A binder for this site on a bacterial DUF4177 domain-containing protein faces a mixed chemical problem: nonpolar side chains on a helix and strands lie among acidic residues and an arginine-bearing loop. It has to cover the greasy surface while accommodating charges of both signs.

Target sequence: MMYKVVEISTVTDEEIERTVNEWASKGYAFASIHFVTSQASRRPVMAFLFFTAPGEGASQGAAGRSEA

Starting design, a helical minibinder of 86 residues: SEKKEWIKRMIKINIFIAKYFADGDDDVKKILKKLKKAIDTGDDSELREILKKIKDLYKKYKKKGDEKIVNTLETLIELVEDLLND

A model of the two together, with the target as the first chain:
């Protein structure tokens, strides 16, 4: 399984959605997310988005691939 | 408070993730839309009703064996419970 990994430095729903939609338009399917948290505040300071190559997760409803 | 604000942010992120993995499920879309609205208003009674429905969706998807949505719904349950107890 080959993944594309995208780093997010502004951890918000808006930025994550924008990034997922951007890569969906290129045929990549969002597979998973990993959050990096600050020890002191426990809020996420970074996230890593993992995408699968075109065709591997294409049946999942990425925004660019679904009628919705 | 700052703790409540990042919990709400994490809920919003997990709403998007849940909708992504359960795409095409109108029940998921409806309840998560209500959740987003309820965290903005701070209505604990509404949050508790929504929490019951999210737990029902969790059971549904756990029976199906869909691990990605199950893990995301479990995270949402924990976050909403944290919000209610803060």
């Amino acid at each position: 399984m080959m993944y594309k990994v995208v780093e997010i430095s502004t951890v918000t729903d808006e930025e994550i959605e924008r990034t997922v939609n951007e890569w969906a338009s290129k045929g990549y399917a969002f597979a998973s997310i990993h959050f990096v948290t600050s020890q002191a505040s426990r809020r996420p300071v970074m996230a890593f988005l993992f995408f699968t190559a075109p065709g591997e997760g294409a049946s999942q409803g990425a925004a660019g691939r679904s009628e919705a | 408070s700052e703790k409540k604000e990042w919990i709400k942010r994490m809920i919003k992120i997990n709403i998007f993730i849940a909708k992504y993995f359960a795409d095409g499920d109108d029940d998921v879309k409806k309840i998560l839309k209500k959740l987003k609205k309820a965290i903005d208003t701070g209505d604990d009674s509404e949050l508790r009703e929504i929490l019951k429905k999210i737990k029902d969706l969790y059971k549904k998807y756990k029976k199906k064996g869909d691990e990605k949505i199950v893990n995301t719904l479990e995270t949402l349950i924990e976050l909403v419970e944290d919000l209610l107890n803060d």

All structures and binding changes here are computed, and none has been confirmed by measurement. Mutations always belong to the binder, and each variant is compared with the template, the best design so far.

In the first helix, binder Glu2 forms a salt bridge with target Arg43, and Trp6 lies against the same arginine. True or false: E2Q+W6F is predicted to bind less well than the template? True. Phe6 touches target Arg42, Arg43 and Pro44, but Gln2 only grazes Arg43. Giving up an acid beside this basic loop may be the cost.

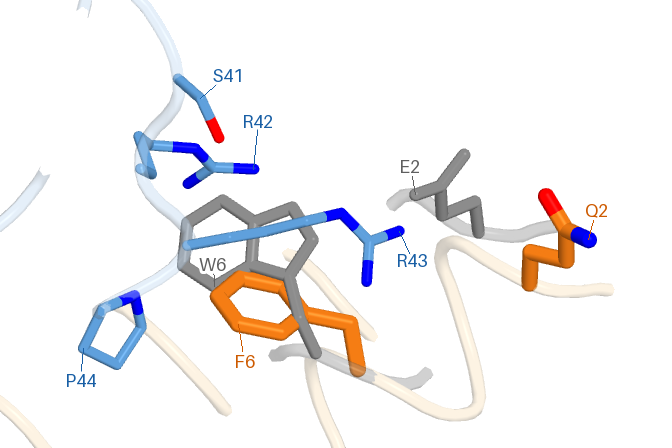
E2Q+W6F beside target Arg42, Arg43 and Pro44, with old side chains gray, new ones orange and target residues blue. Throughout, dashed lines are the polar contacts of just the one model drawn; some don't hold up in repeat predictions, and the text doesn't count them.

Binder Phe21 rests on target Phe30, while Lys36 in the second helix brushes target Asp13. Is F21D+K36E likely to gain or lose affinity? It is predicted to lose heavily, and no reliable complex emerges. A carboxylate is probably a poor partner for an aromatic ring, and Glu36 might repel Asp13.

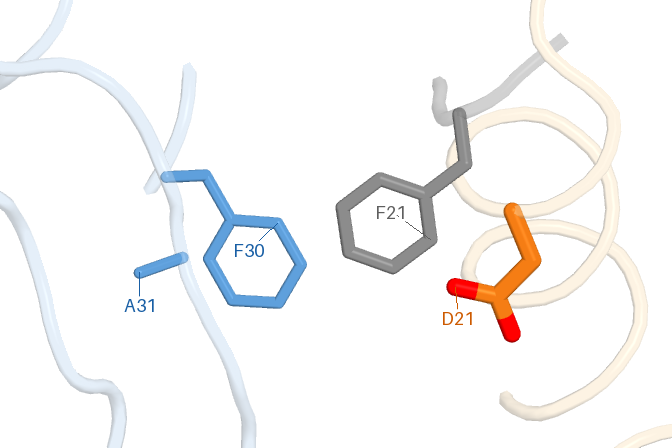
F21D with target Phe30 and Ala31.

Binder Tyr20 touches target Val20 and Phe30 and hydrogen-bonds to the Phe30 backbone, next to binder Phe21. Is Y20M+F21W a poorer binder than the template? Yes, by prediction. Both new residues touch Phe30, but position 20 loses Val20 and its hydrogen bond, and binder Lys68 loses its bond to the target Ala31 backbone. Methionine may cover this patch less fully than a ring.

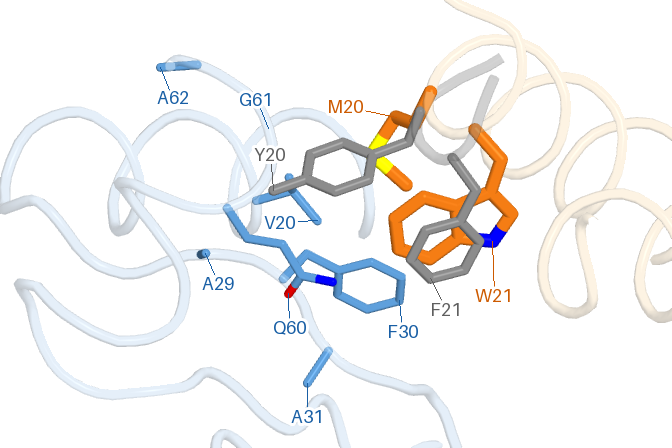
Y20M+F21W near target Val20, Phe30 and Ala31.

Binder Met10 sits against target Phe35 and Pro44, and Glu2 pairs with target Arg43. True or false: E2S+M10L weakens predicted binding? True. Ser2 makes no lasting contact, and Leu10 keeps only Pro44, which binder Trp6 now also touches. The missing salt bridge, leucine's shorter reach or both could be responsible.

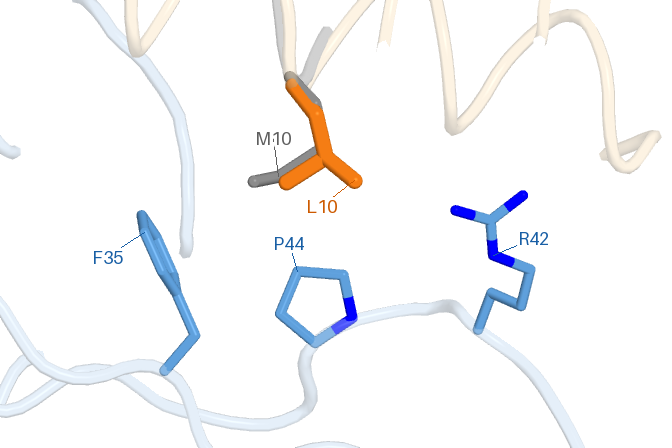
M10L with target Phe35, Arg42 and Pro44.

Binder Phe16 covers target Ile16, Glu17 and Val20, and Phe21 meets target Phe30. Should F16Y+F21W gain or lose affinity? A gain is predicted, and this variant becomes the template. Tyr16 keeps Ile16 and Glu17, while Trp21 spans Phe30 and Ala31, although binder Ile17 loses Phe30. A hydroxyl may suit the polar edge near Glu17, and the larger indole may cover more strand, but their effects are not separated.

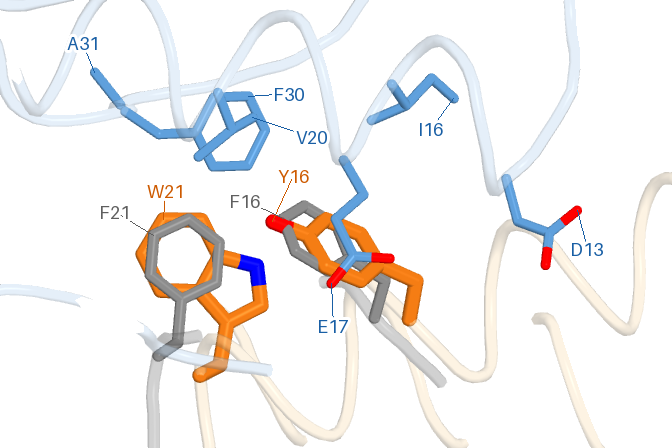
F16Y+F21W among target Ile16, Glu17, Phe30 and Ala31.

In this template, binder Lys3 has no stable partner and Lys12 leans on target Asp13. Is K3F+K12P a poorer binder? Yes, it is predicted to be much poorer. Phe3 reaches target Arg42 and Pro12 still touches Asp13, but binder Asp82 loses its salt bridge to Arg42. Proline probably distorts the main binding helix, and it also removes a positive charge beside an acid.

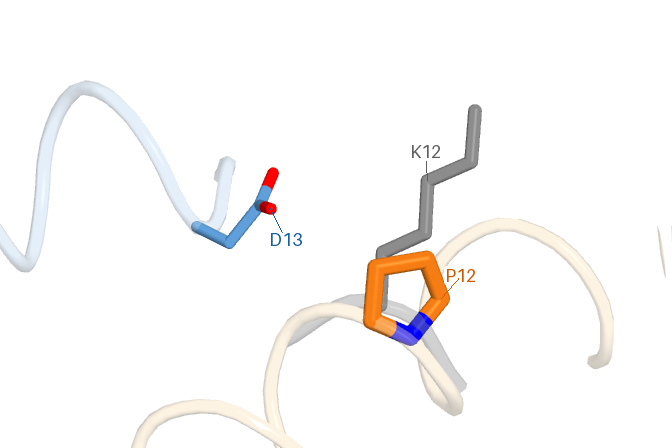
K12P beside target Asp13.

Binder Asp23, in a loop, makes no lasting target contact, while Lys68 in the fourth helix hydrogen-bonds to the target Ala31 backbone. True or false: D23R+K68I lowers predicted affinity? True. Arg23 finds no partner, Ile68 only skims Ala31, and binder Met10 loses target Phe35. Isoleucine's side chain cannot donate a hydrogen bond, which plausibly contributes.

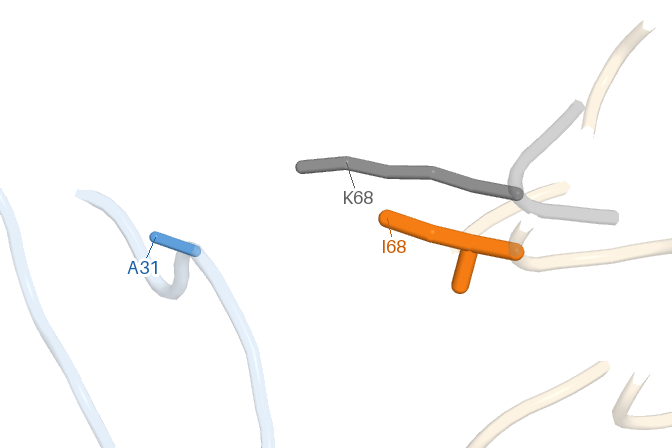
K68I beside target Ala31.

Binder Tyr20 now touches target Val20 and Phe30 without its earlier hydrogen bond, and Asp23 remains unengaged. Is Y20M+D23H likely to gain or lose affinity? A large loss is predicted. His23 makes no steady contact, and Met20 again keeps only Phe30. Both Met20 variants give up Val20, suggesting that the ring's breadth matters, though neither tests it alone.

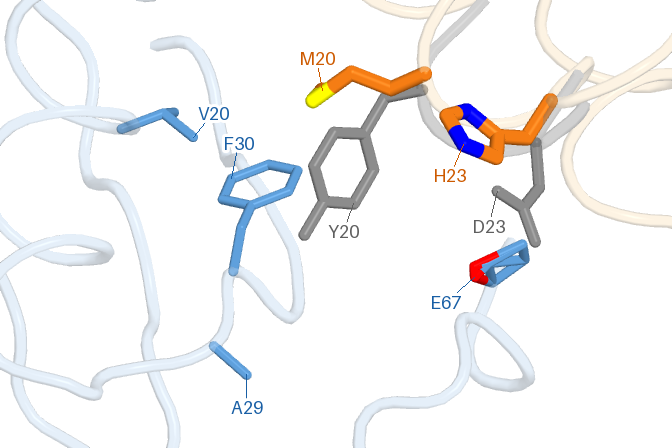
Y20M+D23H near target Val20, Phe30 and Glu67.

Binder Ile13 nestles among target Val11, Thr12, Asp13, Ile16 and Phe35, and Tyr16 touches target Ile16 and Glu17. Is I13P+Y16F a poorer binder? Yes, far poorer in the prediction, with no dependable placement on the target. Since the starting design accommodates Phe16, suspicion falls on proline, which would disrupt both the helix and a central nonpolar contact.

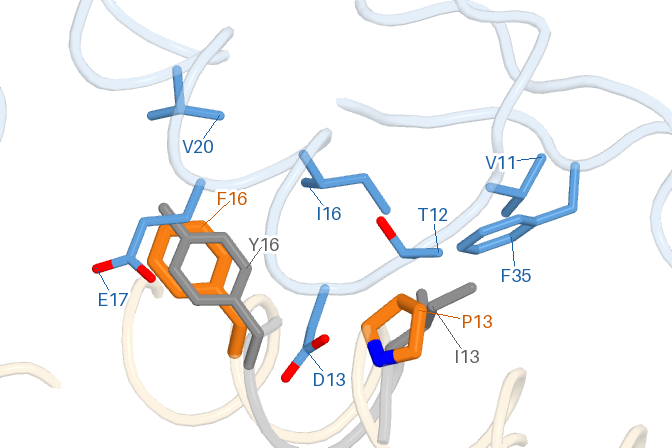
I13P+Y16F with target Val11, Asp13, Ile16 and Phe35.

Binder Ile17 contacts target Ile33, and Trp21 lies over target Phe30 and Ala31. True or false: I17L+W21F is expected to bind less well than the template? False; predicted binding is about equal, and the template stays. Leu17 adds Phe30 while Phe21 gives up Ala31, so the changes may offset each other, or both may be minor.

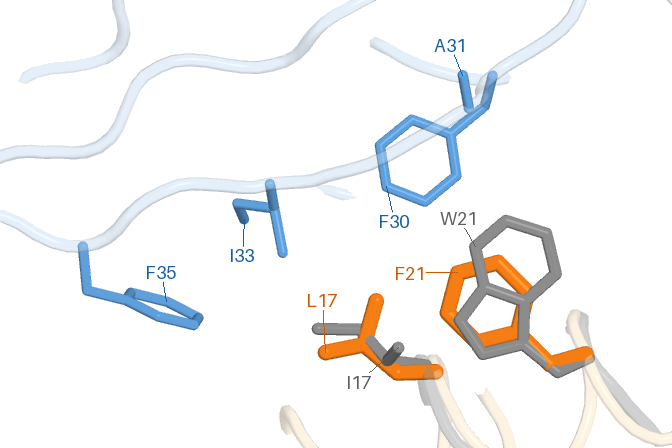
I17L+W21F against target Phe30, Ala31 and Ile33.

Binder Trp6 rests against target Arg42 and Arg43, and Ile17 against target Ile33. Should W6E+I17L gain or lose affinity? Probably neither; computed affinity holds and the template is kept. Leu17 reaches target Phe30, Ile33 and Phe35, while Glu6 touches Arg43 without a salt bridge. Binder Arg9 now sits close to Arg43, and binder Lys36 loses a salt bridge to target Asp13, which may cancel any benefit.

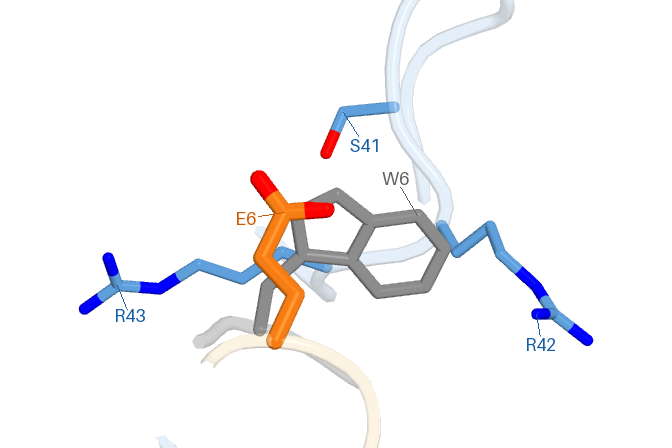
W6E beside target Ser41, Arg42 and Arg43.

Binder Arg9 only grazes target Val11 and Pro44, one turn from Trp6 on the target's arginines. Is W6E+R9E a poorer binder? No, it is predicted to be better and becomes the template. Both glutamates form salt bridges with target Arg43, and Glu6 hydrogen-bonds to target Ser41 and the Arg42 backbone. Binder Ile7 and Met10 also reach Arg42, though Met10 leaves target Phe35. Glu6 brought no net gain in the previous variant, so replacing the neighboring positive charge probably lets the acids work together.

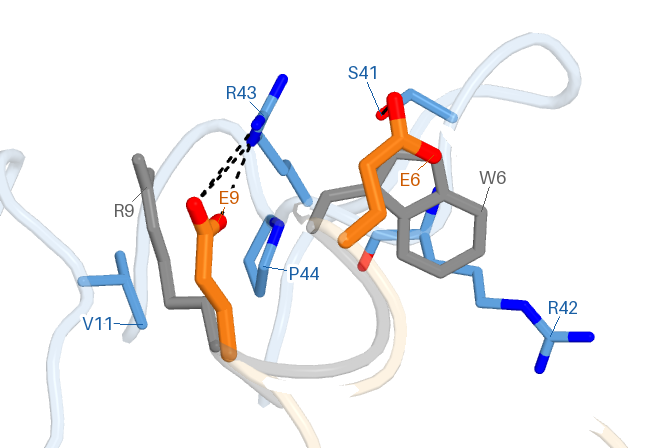
W6E+R9E with target Ser41, Arg42 and Arg43.

Binder Glu6 and Glu9 now share target Arg43. True or false: E6K+E9R reduces predicted binding? True, and severely; the variant has no trustworthy bound arrangement. Two positive side chains would face the target's two arginines, presumably turning attraction into repulsion.

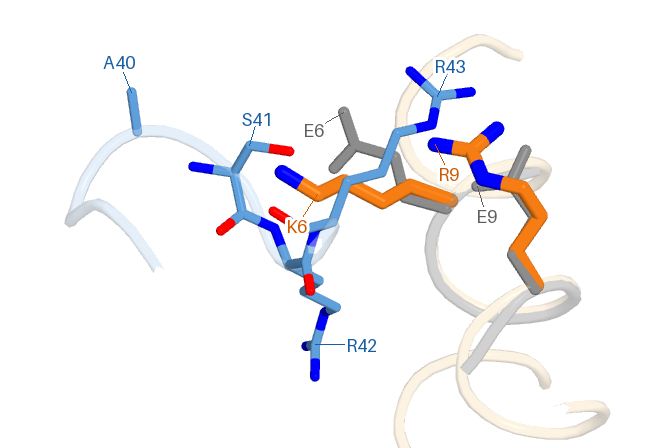
E6K+E9R laid onto the template's pose, near target Ser41, Arg42 and Arg43.

Binder Ile17 currently touches target Ile33 and Phe35, while Lys30 in the second helix has no lasting target contact. Is I17L+K30R likely to gain or lose affinity? It is predicted to gain, and it becomes the template. Leu17 adds target Phe30, binder Trp21 extends to target Ser32, and Arg30 stays unengaged. Leucine's shape may fill this patch better, but both earlier Leu17 variants only matched their template, so the benefit may depend on context or on Arg30.

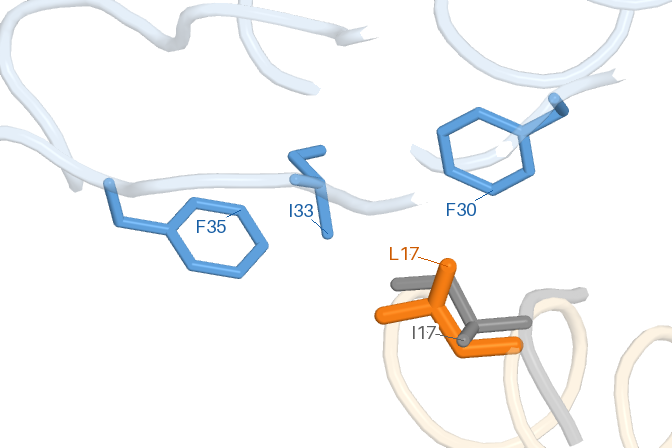
I17L among target Phe30, Ile33 and Phe35.

Binder Tyr16 lies on target Ile16 and Glu17, and Leu79 in the fourth helix brushes target Arg42. Is Y16I+L79V a poorer binder? Yes, the predicted drop is large. Ile16 of the binder meets target Asp13 and Glu17 but misses the target's isoleucine, and Val79 still only grazes Arg42. Binder Tyr20 gains a hydrogen bond to target Asn21, while Glu6, Ile7 and Glu9 each lose a contact with the arginine loop. The smaller side chains may shift how the binder sits.

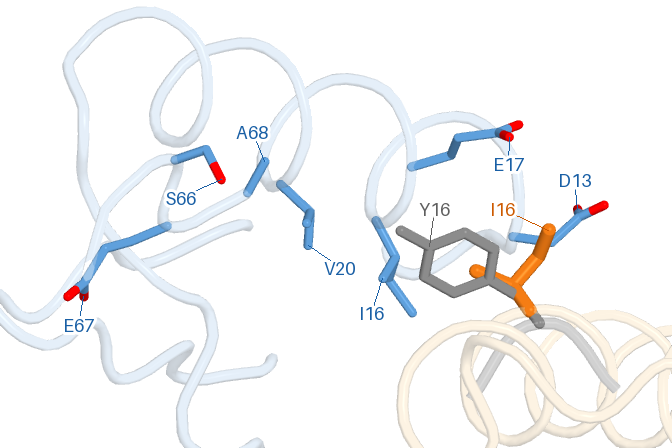
Y16I near target Asp13, Ile16 and Glu17.

Binder Tyr16 again starts on target Ile16 and Glu17, with Asp23 free of steady contacts. True or false: Y16M+D23E is predicted to bind less well? True, by a wide margin. Met16 keeps both partners, Glu23 just reaches target Glu67, and binder Trp21 loses target Ser32. These contacts hardly explain so large a drop, though a rigid ring may fit position 16 better than a flexible chain.

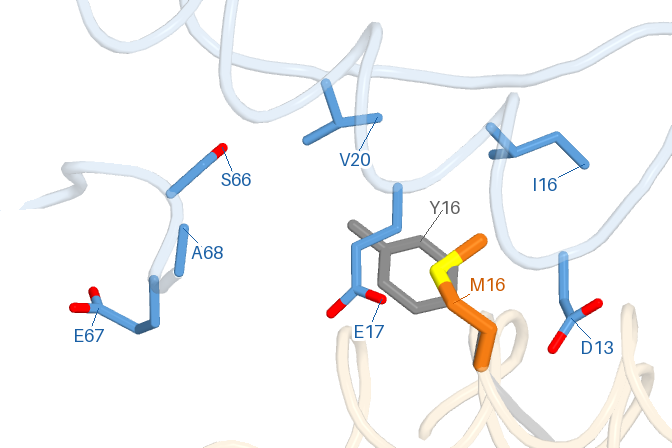
Y16M near target Ile16, Glu17 and Val20.

The best design overall carries W6E+R9E+F16Y+I17L+F21W+K30R. It is predicted to bind far better than the start, with a confidently modelled interface.

Final sequence: SEKKEEIKEMIKINIYLAKYWADGDDDVKRILKKLKKAIDTGDDSELREILKKIKDLYKKYKKKGDEKIVNTLETLIELVEDLLND

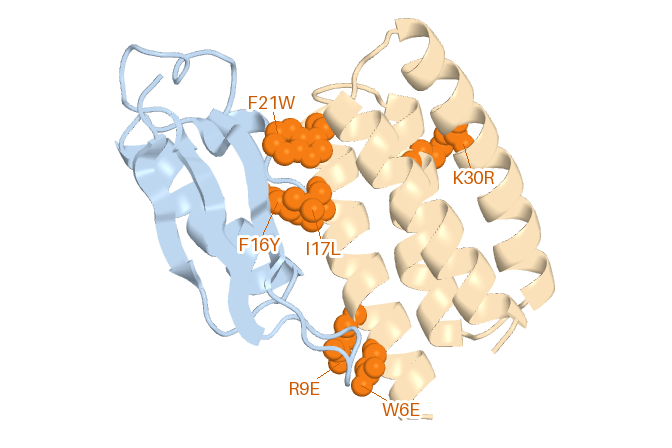
The whole final complex, with the target pale blue, the binder pale orange and side chains that differ from the start as orange spheres.

The predictions favor a binder whose first helix is acidic at one end and nonpolar farther along. Glutamates at binder positions 6 and 9 engage target Arg43, with Met10 against target Arg42 and Pro44. Ile13 and Leu17 supply aliphatic packing across target Ile16, Phe30, Ile33 and Phe35, and aromatic rings at binder positions 16, 20 and 21 cover the surface from target Ile16 and Val20 to Phe30 and Ser32. Around the rim, binder Lys36 pairs with target Asp13, Asp82 with target Arg42, and Lys68 with the target Ala31 backbone.

Although every variant changes two residues, the predictions argue against proline within the first helix, positive charges at both 6 and 9, an acid facing target Phe30, and aliphatic replacements for the rings at 16 and 20.